Reshaping an antibody interface against a HicA-family toxin

A lysine projects from a strand of the HicA-family addiction module toxin, meeting two acidic and two aromatic side chains of the starting antibody Fv. Around it, the site extends across neighbouring strands, loops and a helix. The structures described here are predictions, and every effect on binding comes from a model's assessment of the interface, not from measurement.

Target sequence: MSIVPMVKPKELIKVLLKAGFKIIRQTGSHVRLERQFDRSIRVTVPIHNNDLPRRLLMDILKQAGLTVEKLKELL

Starting Fv: VH: QITLKESGPTLVKPTQTLTLTCTFSGFSLSTGTVIGSWIRQPPGKALEWLALILSFDLKSNNPSLKSRLTVTKDTSKNQVVLTMTNMDPVDTATYYCARMLQDYDFDYWGQGTLVTVSS VL: DIQMTQSPSSLSTSVGDRVTITCRASQGVYAFLAWYQQKPGKAPKLLIYEASSLQSGVASRFSGSGSGTDFTFTISSLQPEDVATYFCQQGSYLLFTFGQGTKLEIK

Backbone model:
Amino acid sequence: MSIVPMVKPKELIKVLLKAGFKIIRQTGSHVRLERQFDRSIRVTVPIHNNDLPRRLLMDILKQAGLTVEKLKELL
Amino acid sequence: QITLKESGPTLVKPTQTLTLTCTFSGFSLSTGTVIGSWIRQPPGKALEWLALILSFDLKSNNPSLKSRLTVTKDTSKNQVVLTMTNMDPVDTATYYCARMLQDYDFDYWGQGTLVTVSS
Amino acid sequence: DIQMTQSPSSLSTSVGDRVTITCRASQGVYAFLAWYQQKPGKAPKLLIYEASSLQSGVASRFSGSGSGTDFTFTISSLQPEDVATYFCQQGSYLLFTFGQGTKLEIK
């Protein structure tokens, strides 16, 4: 059973950058990222100091095409 | 017209702390994903990236210098500030501020300021 | 830390010649690679971003290609105003490194 780590928004953004995403824009309290060369692969990450809710983290990883194992590797 | 301008001391003694300010004109740090970065170039040598700060306060520092570097921003003044502690003669360089775009490139640079570290 | 190996370190050639400069990254950087021109006493000028995209206002004789670890910068027909030092720069992982530069001169 994989343990899902506690992740803050800025930590997740750094993971996404390591996975080949680029920051497109900040819209209010959210940051939009897209995969390099594939704009159909995009995610939105809320900006706050608290750990991301587990459901939201898992939704973002799924949209990004990342596994929990890959998240742990890039942290 | 977008411009960046570095300001601060041009002569610093060894062990002192350097504080440089980059003032942005022609666009606002409070909008978009605008990013401020600091890069230096010793005379006749390669560019060395120092630190950056994103519009949402995500920071990154050169790992070889990170204990010495602090980067902050003041969006009300449209400024990015670099603080570098324990200056040494080897830190003598031209210090640039630059804007980073989403593709991890620096499209606008200040003219640079030469900082000399000597006793 | 990702190291950029740039070659050649200097190059002397003739107006109208094709110029090729290469950069190799010590590990993959996707296509997050930029090329800059720097003239003495001036700040660097961005020429190419995202490995192959021409920056606005930059002459079309400049081009770039590559991805991963191997990147090439080309001037199709060298002009007198192209005398400068050229640098590659990678930005993967928000950790930026520059090549040592290639000094380009005209014979």
């Amino acid at each position: 059973m994989s343990i899902v780590p506690m992740v803050k928004p800025k930590e997740l953004i750094k993971v996404l950058l390591k996975a080949g995403f680029k920051i497109i824009r900040q819209t209010g309290s959210h940051v939009r990222l897209e995969r390099q060369f594939d704009r159909s692969i995009r995610v939105t990450v809320p900006i706050h100091n608290n750990d991301l809710p587990r459901r939201l983290l898992m939704d973002i990883l799924k949209q990004a095409g990342l596994t929990v194992e890959k998240l742990k590797e890039l942290l | 017209q977008i411009t960046l301008k570095e300001s601060g001391p041009t002569l610093v003694k060894p062990t002192q702390t350097l504080t440089l300010t980059c003032t942005f004109s022609g666009f606002s740090l409070s909008t978009g994903t605008v990013i401020g970065s600091w890069i230096r170039q010793p005379p006749g040598k390669a560019l060395e990236w120092l630190a950056l700060i994103l519009s949402f306060d995500l920071k990154s520092n050169n790992p070889s210098l990170k204990s010495r570097l602090t980067v902050t921003k003041d969006t009300s003044k449209n400024q990015v500030v670099l603080t570098m502690t324990n200056m040494d003669p080897v830190d003598t360089a031209t210090y640039y501020c630059a804007r980073m775009l989403q593709d991890y490139d620096f499209d606008y640079w200040g003219q640079g300021t030469l900082v000399t570290v000597s006793s | 830390d990702i190291q950029m190996t740039q070659s050649p370190s200097s190059l002397s050639t003739s107006v109208g010649d094709r110029v090729t400069i290469t950069c190799r990254a010590s590990q993959g950087v996707y296509a997050f690679l930029a090329w800059y021109q720097q003239k003495p006493g001036k700040a660097p000028k961005l020429l190419i971003y995202e490995a192959s995209s021409l920056q606005s206002g930059v002459a079309s004789r400049f081009s770039g290609s590559g991805s991963g670890t191997d990147f090439t910068f080309t001037i199709s027909s060298l002009q007198p105003e192209d005398v400068a030092t050229y640098f590659c720069q990678q930005g993967s992982y928000l950790l930026f490194t520059f090549g040592q530069g290639t000094k380009l001169e005209i014979k």

Numbering is sequential along each chain. Antibody residues are marked heavy-chain or light-chain, and unmarked residues belong to the toxin. Each round modifies the reference, the best design so far, and is compared with it.

The first round combines heavy-chain G32Y with light-chain E50F. The glycine grazes Gln26, while the glutamate forms a salt bridge with Lys22, hydrogen-bonds to Gln36 and rests against Phe37. The variant scores far below the starting design. It has no reliable pose; either new ring may crowd the interface, but their effects cannot be separated.

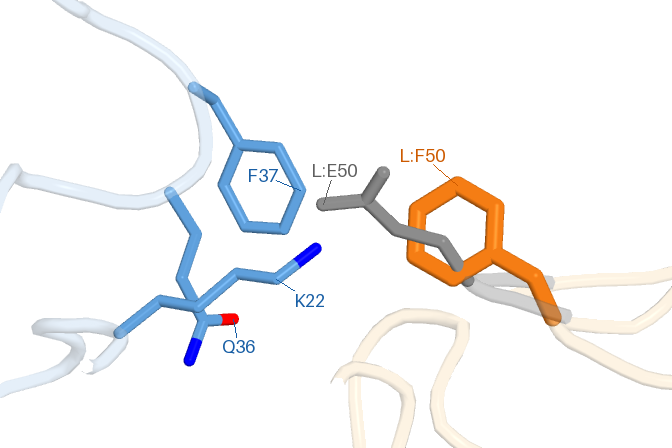
Light-chain E50F beside Lys22, Gln36 and Phe37, with the old side chain gray, the new one orange and toxin residues blue. Throughout, dashed lines are the polar contacts of just the one model drawn; the text goes by what most predictions agree on, which may be fewer bonds.

Round two makes light-chain Y30F/Y93G. The first tyrosine hydrogen-bonds to the Lys18 backbone and covers Ala19 and Gly20; the second leans on Lys18. Predicted affinity rises sharply, and this becomes the reference. Light-chain Phe30 still covers Ala19 and Gly20, the glycine only brushes Leu17 and Lys18, and heavy-chain Lys59 gains a backbone hydrogen bond to Lys14. Less bulk may let the helix settle better, though neither replacement can be credited alone.

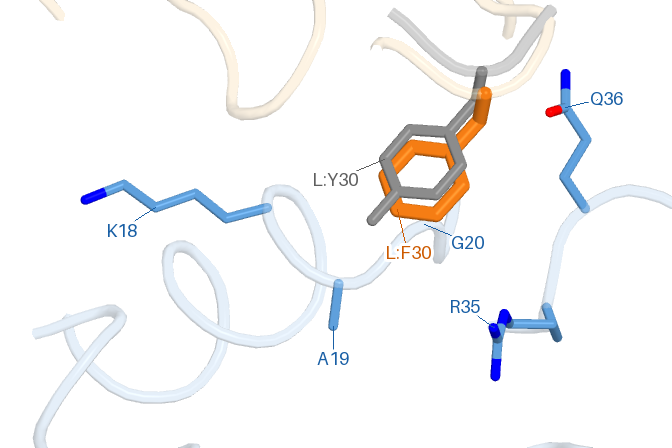
Light-chain Y30F near Lys18, Ala19 and Gly20.

Round three tests heavy-chain V34Y, at a valine without lasting toxin contact. The calculation shows no preference, so the reference stands. The tyrosine lies against Ile23 and hydrogen-bonds to its backbone, contacts that may only repay the cost of accommodating the ring.

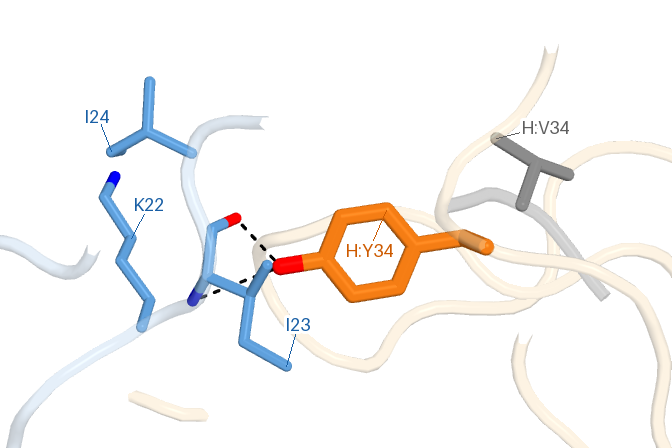
Heavy-chain V34Y near Lys22, Ile23 and Ile24.

In round four, heavy-chain Q102P replaces a glutamine that skims Lys22, Ile23 and Ile24. It is disfavored by the calculation and dropped. The antibody adopts a different pose, with the proline against Pro53 and its backbone hydrogen-bonded to Arg55. Proline's restricted geometry may bend CDR-H3 away from its earlier fit.

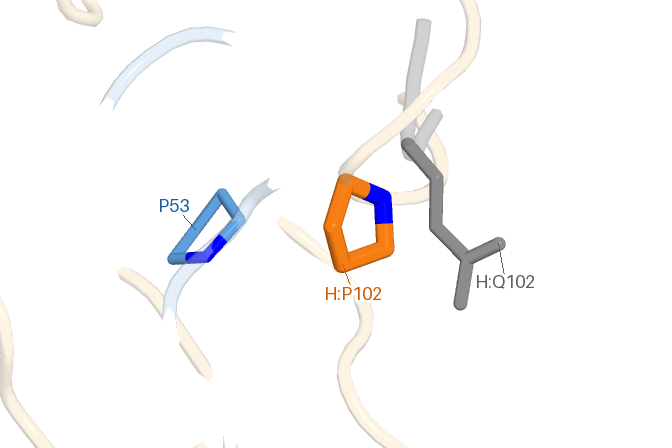
Heavy-chain Q102P beside Pro53, with the old binder laid onto the new pose.

Round five, heavy-chain L29I/Q102S, changes the same glutamine and a leucine with no steady toxin contact. It scores level with the reference, which is retained. The isoleucine remains unengaged and the serine grazes Lys22 and Ile23, suggesting that the glutamine's side chain contributes little.

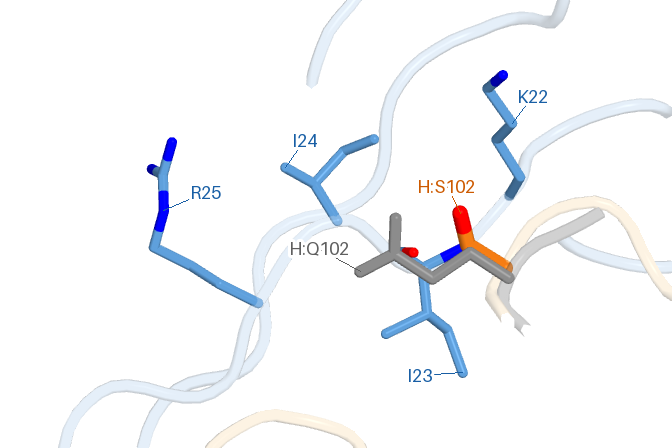
Heavy-chain Q102S alongside Lys22 through Arg25.

Round six introduces heavy-chain S55I, where serine hydrogen-bonds to Gln26. Predicted affinity falls, and the serine stays. Isoleucine touches Gln26 but cannot supply that bond, and heavy-chain Leu58 loses contact with Ile13. A small hydroxyl probably suits the glutamine's amide better than a branched hydrocarbon does.

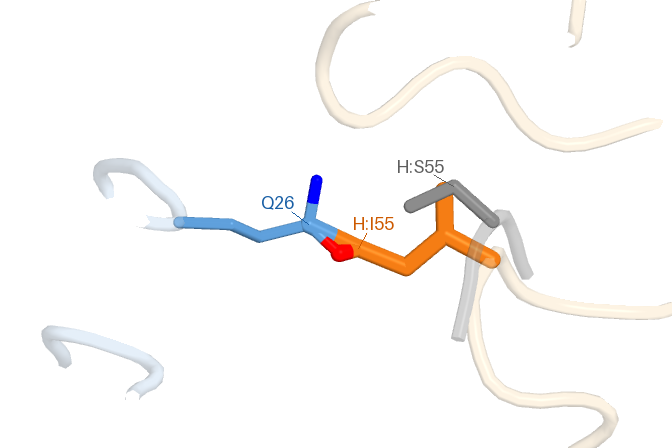
Heavy-chain S55I facing Gln26.

Round seven joins heavy-chain L58W to light-chain A31L/F32H. The leucine lies on the helix at Ile13 and Lys14; the alanine touches Phe37 and hydrogen-bonds through its backbone to Gln36; the phenylalanine covers Gly20, Lys22 and Gln36. A large predicted loss rules the combination out. No dependable pose emerges, so crowding by the larger residues and the polarity of histidine remain only possible causes.

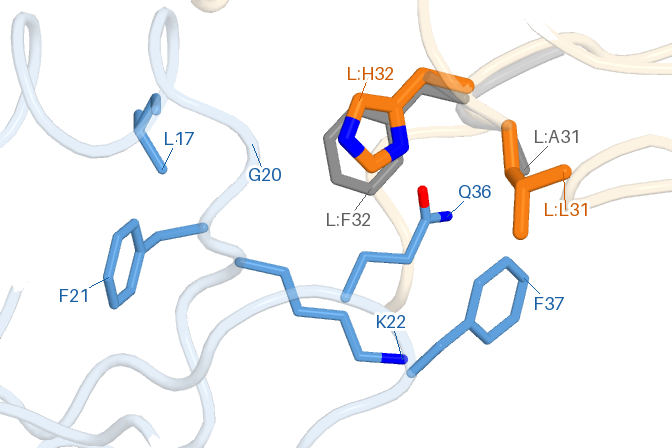
Light-chain A31L/F32H laid onto the earlier pose, near Gly20, Lys22, Gln36 and Phe37.

Round eight pairs heavy-chain S60A with light-chain F32D/E50F. The serine hardly reaches Lys14, whereas the phenylalanine and glutamate both engage Lys22 and Gln36. The calculation strongly disfavors the variant, and it is discarded. The model cannot place it with confidence, plausibly because two partners of the same patch change character at once.

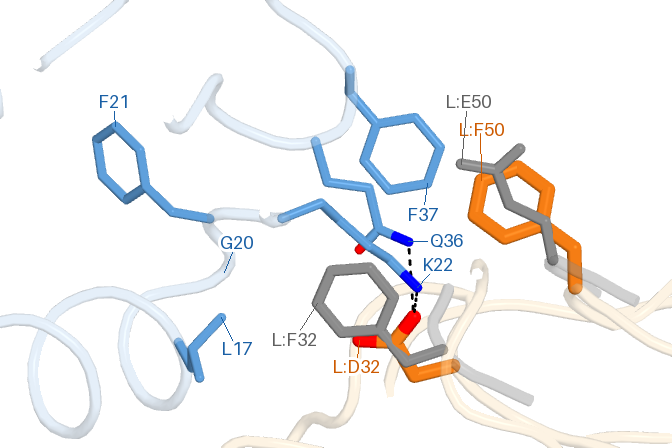
Light-chain F32D/E50F around Gly20, Lys22, Gln36 and Phe37.

Light-chain S92L, in round nine, replaces a serine just within reach of Leu17 and Lys18. It scores above the reference and is carried forward. Leucine packs against Lys18, and heavy-chain Tyr104 gains a hydrogen bond to the Ile23 backbone. The likely benefit is nonpolar contact with the hydrocarbon stem of the lysine.

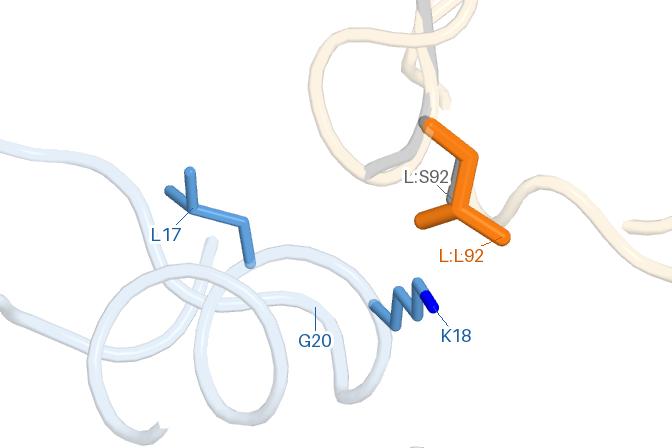
Light-chain S92L near Leu17, Lys18 and Gly20.

Round ten, light-chain F30T/F32T, exchanges the rings covering Ala19, Gly20, Lys22 and Gln36. Predicted affinity falls steeply, leaving the reference in place. Light-chain Thr30 hydrogen-bonds to Gln36, which the other threonine scarcely reaches. Light-chain Glu50 loses its bond to Gln36, and light-chain Leu92 leaves Lys18. Threonines seem too short to cover the surface around Gly20 as broad rings do.

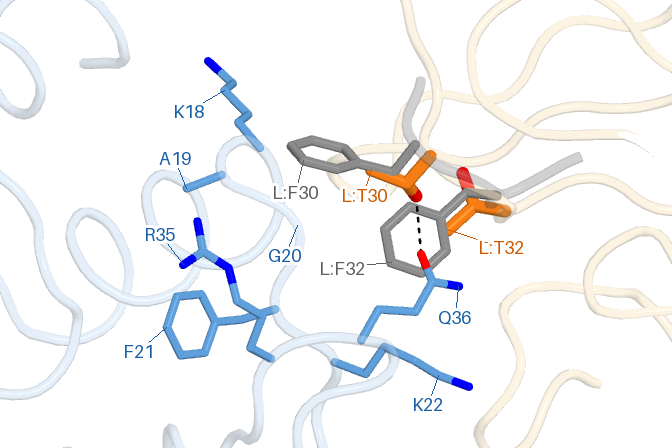
Light-chain F30T/F32T near Ala19, Gly20, Lys22 and Gln36.

Round eleven makes heavy-chain M100L at a methionine lacking steady toxin contact. Predicted affinity is essentially unchanged, and the replacement is not kept. The leucine is equally unengaged, and heavy-chain Tyr104 gives up a contact with Leu17 at no apparent cost.

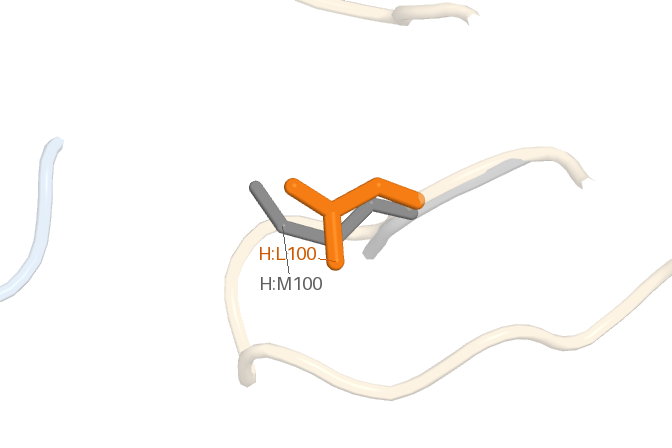
Heavy-chain M100L, with no toxin residue close enough to draw.

Round twelve applies heavy-chain G32S/V34Y/Y104G. Only the old tyrosine holds the toxin steadily, touching Leu17 and Lys22 and hydrogen-bonding to the backbones of Phe21 and Ile23. The result is a predicted gain and a new reference. None of the new residues makes a lasting contact, but heavy-chain Thr33 gains a hydrogen bond to the Gln26 backbone. The contacts do not readily explain the gain, and no single replacement can claim it.

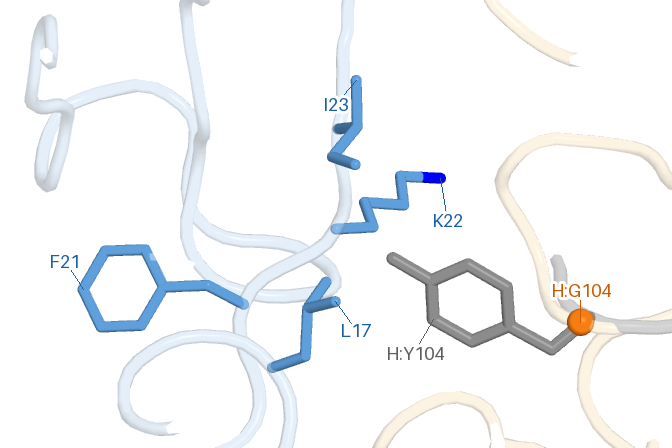
Heavy-chain Y104G near Leu17, Phe21, Lys22 and Ile23.

In round thirteen, light-chain E50Q neutralizes the glutamate that engages Lys22, Gln36 and Phe37. The variant scores about the same, and the reference holds. Glutamine keeps only the Phe37 contact, but heavy-chain Gln102 now meets Lys22 and heavy-chain Asp103 hydrogen-bonds to Gln36, perhaps compensating.

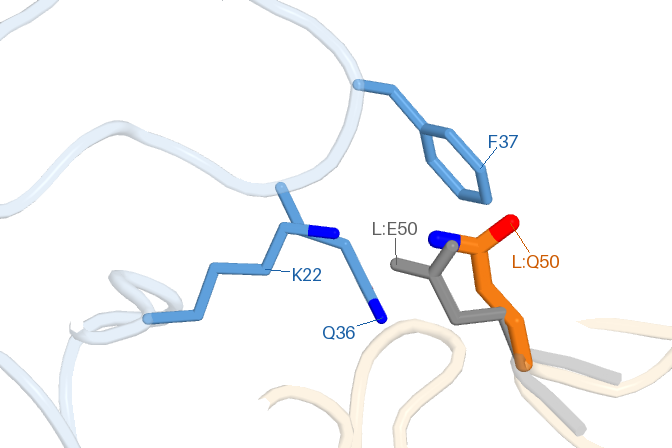
Light-chain E50Q beside Lys22, Gln36 and Phe37.

Round fourteen tries heavy-chain S55I on the current reference, where the serine still hydrogen-bonds to Gln26. It scores below the reference and is set aside. This time isoleucine only grazes Gln26, and the missing bond, common to both attempts, is the likely cause.

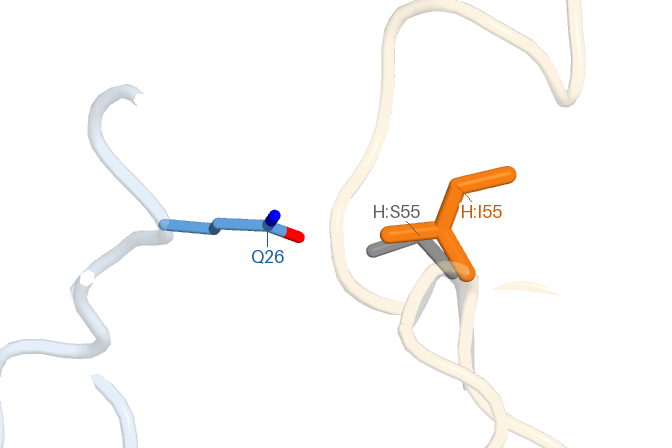
Heavy-chain S55I next to Gln26.

Round fifteen combines heavy-chain L58Y with light-chain F30T/G93E. The leucine rests on Ile13 and Lys14, the phenylalanine covers Ala19 and Gly20, and the glycine brushes Leu17 and Lys18. The predicted loss is large, and none is retained. Without a trustworthy pose the cause is unresolved, although all three alter the surface facing the helix.

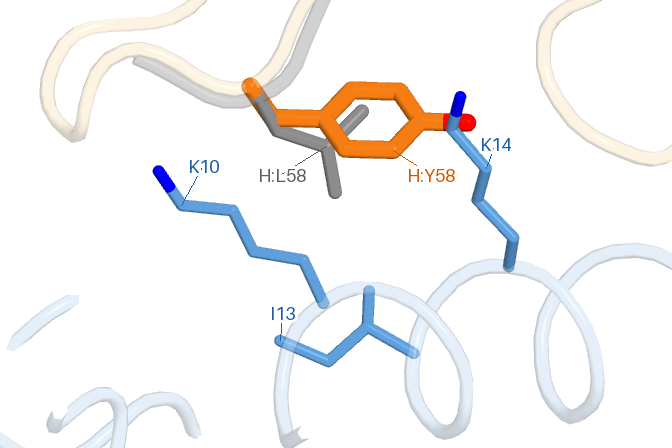
Heavy-chain L58Y laid onto the earlier pose, near Lys10, Ile13 and Lys14.

Round sixteen makes heavy-chain F56K. The phenylalanine sits among Ile13, Ile23, Gln26, Val31 and Ile47, its backbone hydrogen-bonded to Lys10. The replacement is heavily disfavored by the calculation and dropped. No credible pose remains, probably because a flexible, charged lysine cannot substitute for a ring in this largely hydrophobic pocket.

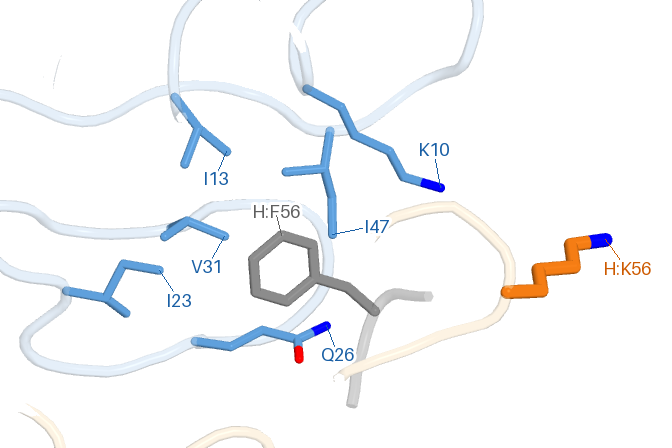
Heavy-chain F56K laid onto the earlier pose, among Ile13, Ile23, Val31 and Ile47.

Round seventeen tests light-chain E50V, at the glutamate contacting Lys22, Gln36 and Phe37. Predicted affinity holds steady, and the reference is kept. Valine retains the Phe37 contact, heavy-chain Gln102 and Asp103 close on Lys22, and the aspartate hydrogen-bonds to Gln36. The light-chain salt bridge again appears dispensable.

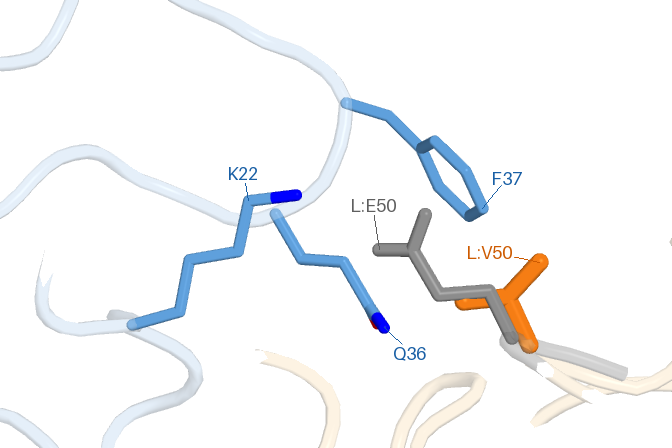
Light-chain E50V beside Lys22, Gln36 and Phe37.

The best design comes from round twelve. It carries heavy-chain G32S/V34Y/Y104G and light-chain Y30F/S92L/G93 in place of Tyr93, scores far above the starting Fv, and has a confidently predicted interface.

Final Fv: VH: QITLKESGPTLVKPTQTLTLTCTFSGFSLSTSTYIGSWIRQPPGKALEWLALILSFDLKSNNPSLKSRLTVTKDTSKNQVVLTMTNMDPVDTATYYCARMLQDGDFDYWGQGTLVTVSS VL: DIQMTQSPSSLSTSVGDRVTITCRASQGVFAFLAWYQQKPGKAPKLLIYEASSLQSGVASRFSGSGSGTDFTFTISSLQPEDVATYFCQQGLGLLFTFGQGTKLEIK

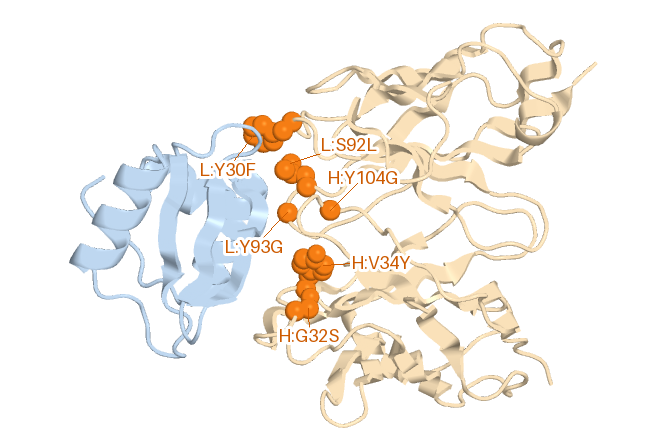
The final complex, with the toxin pale blue, the antibody pale orange and side chains that differ from the start as orange spheres.

The predictions favor a binder with two aromatic footholds: heavy-chain Phe56 in the pocket of Ile13, Ile23, Val31 and Ile47, and the light-chain pair Phe30 and Phe32 around Gly20. They also favor a small hydrogen-bonding residue at heavy-chain position 55 for Gln26, and leucine at light-chain position 92 against Lys18. Heavy-chain Leu58 and light-chain Leu94 line the helix, and heavy-chain Asp103 pairs with Lys22, though none is tested alone. Light-chain position 50 accepts glutamate, glutamine or valine; phenylalanine there appears only in strongly disfavored combinations. The calculations argue against lysine in the hydrophobic pocket, shrinking both light-chain rings, isoleucine at heavy-chain position 55 and proline at heavy-chain position 102.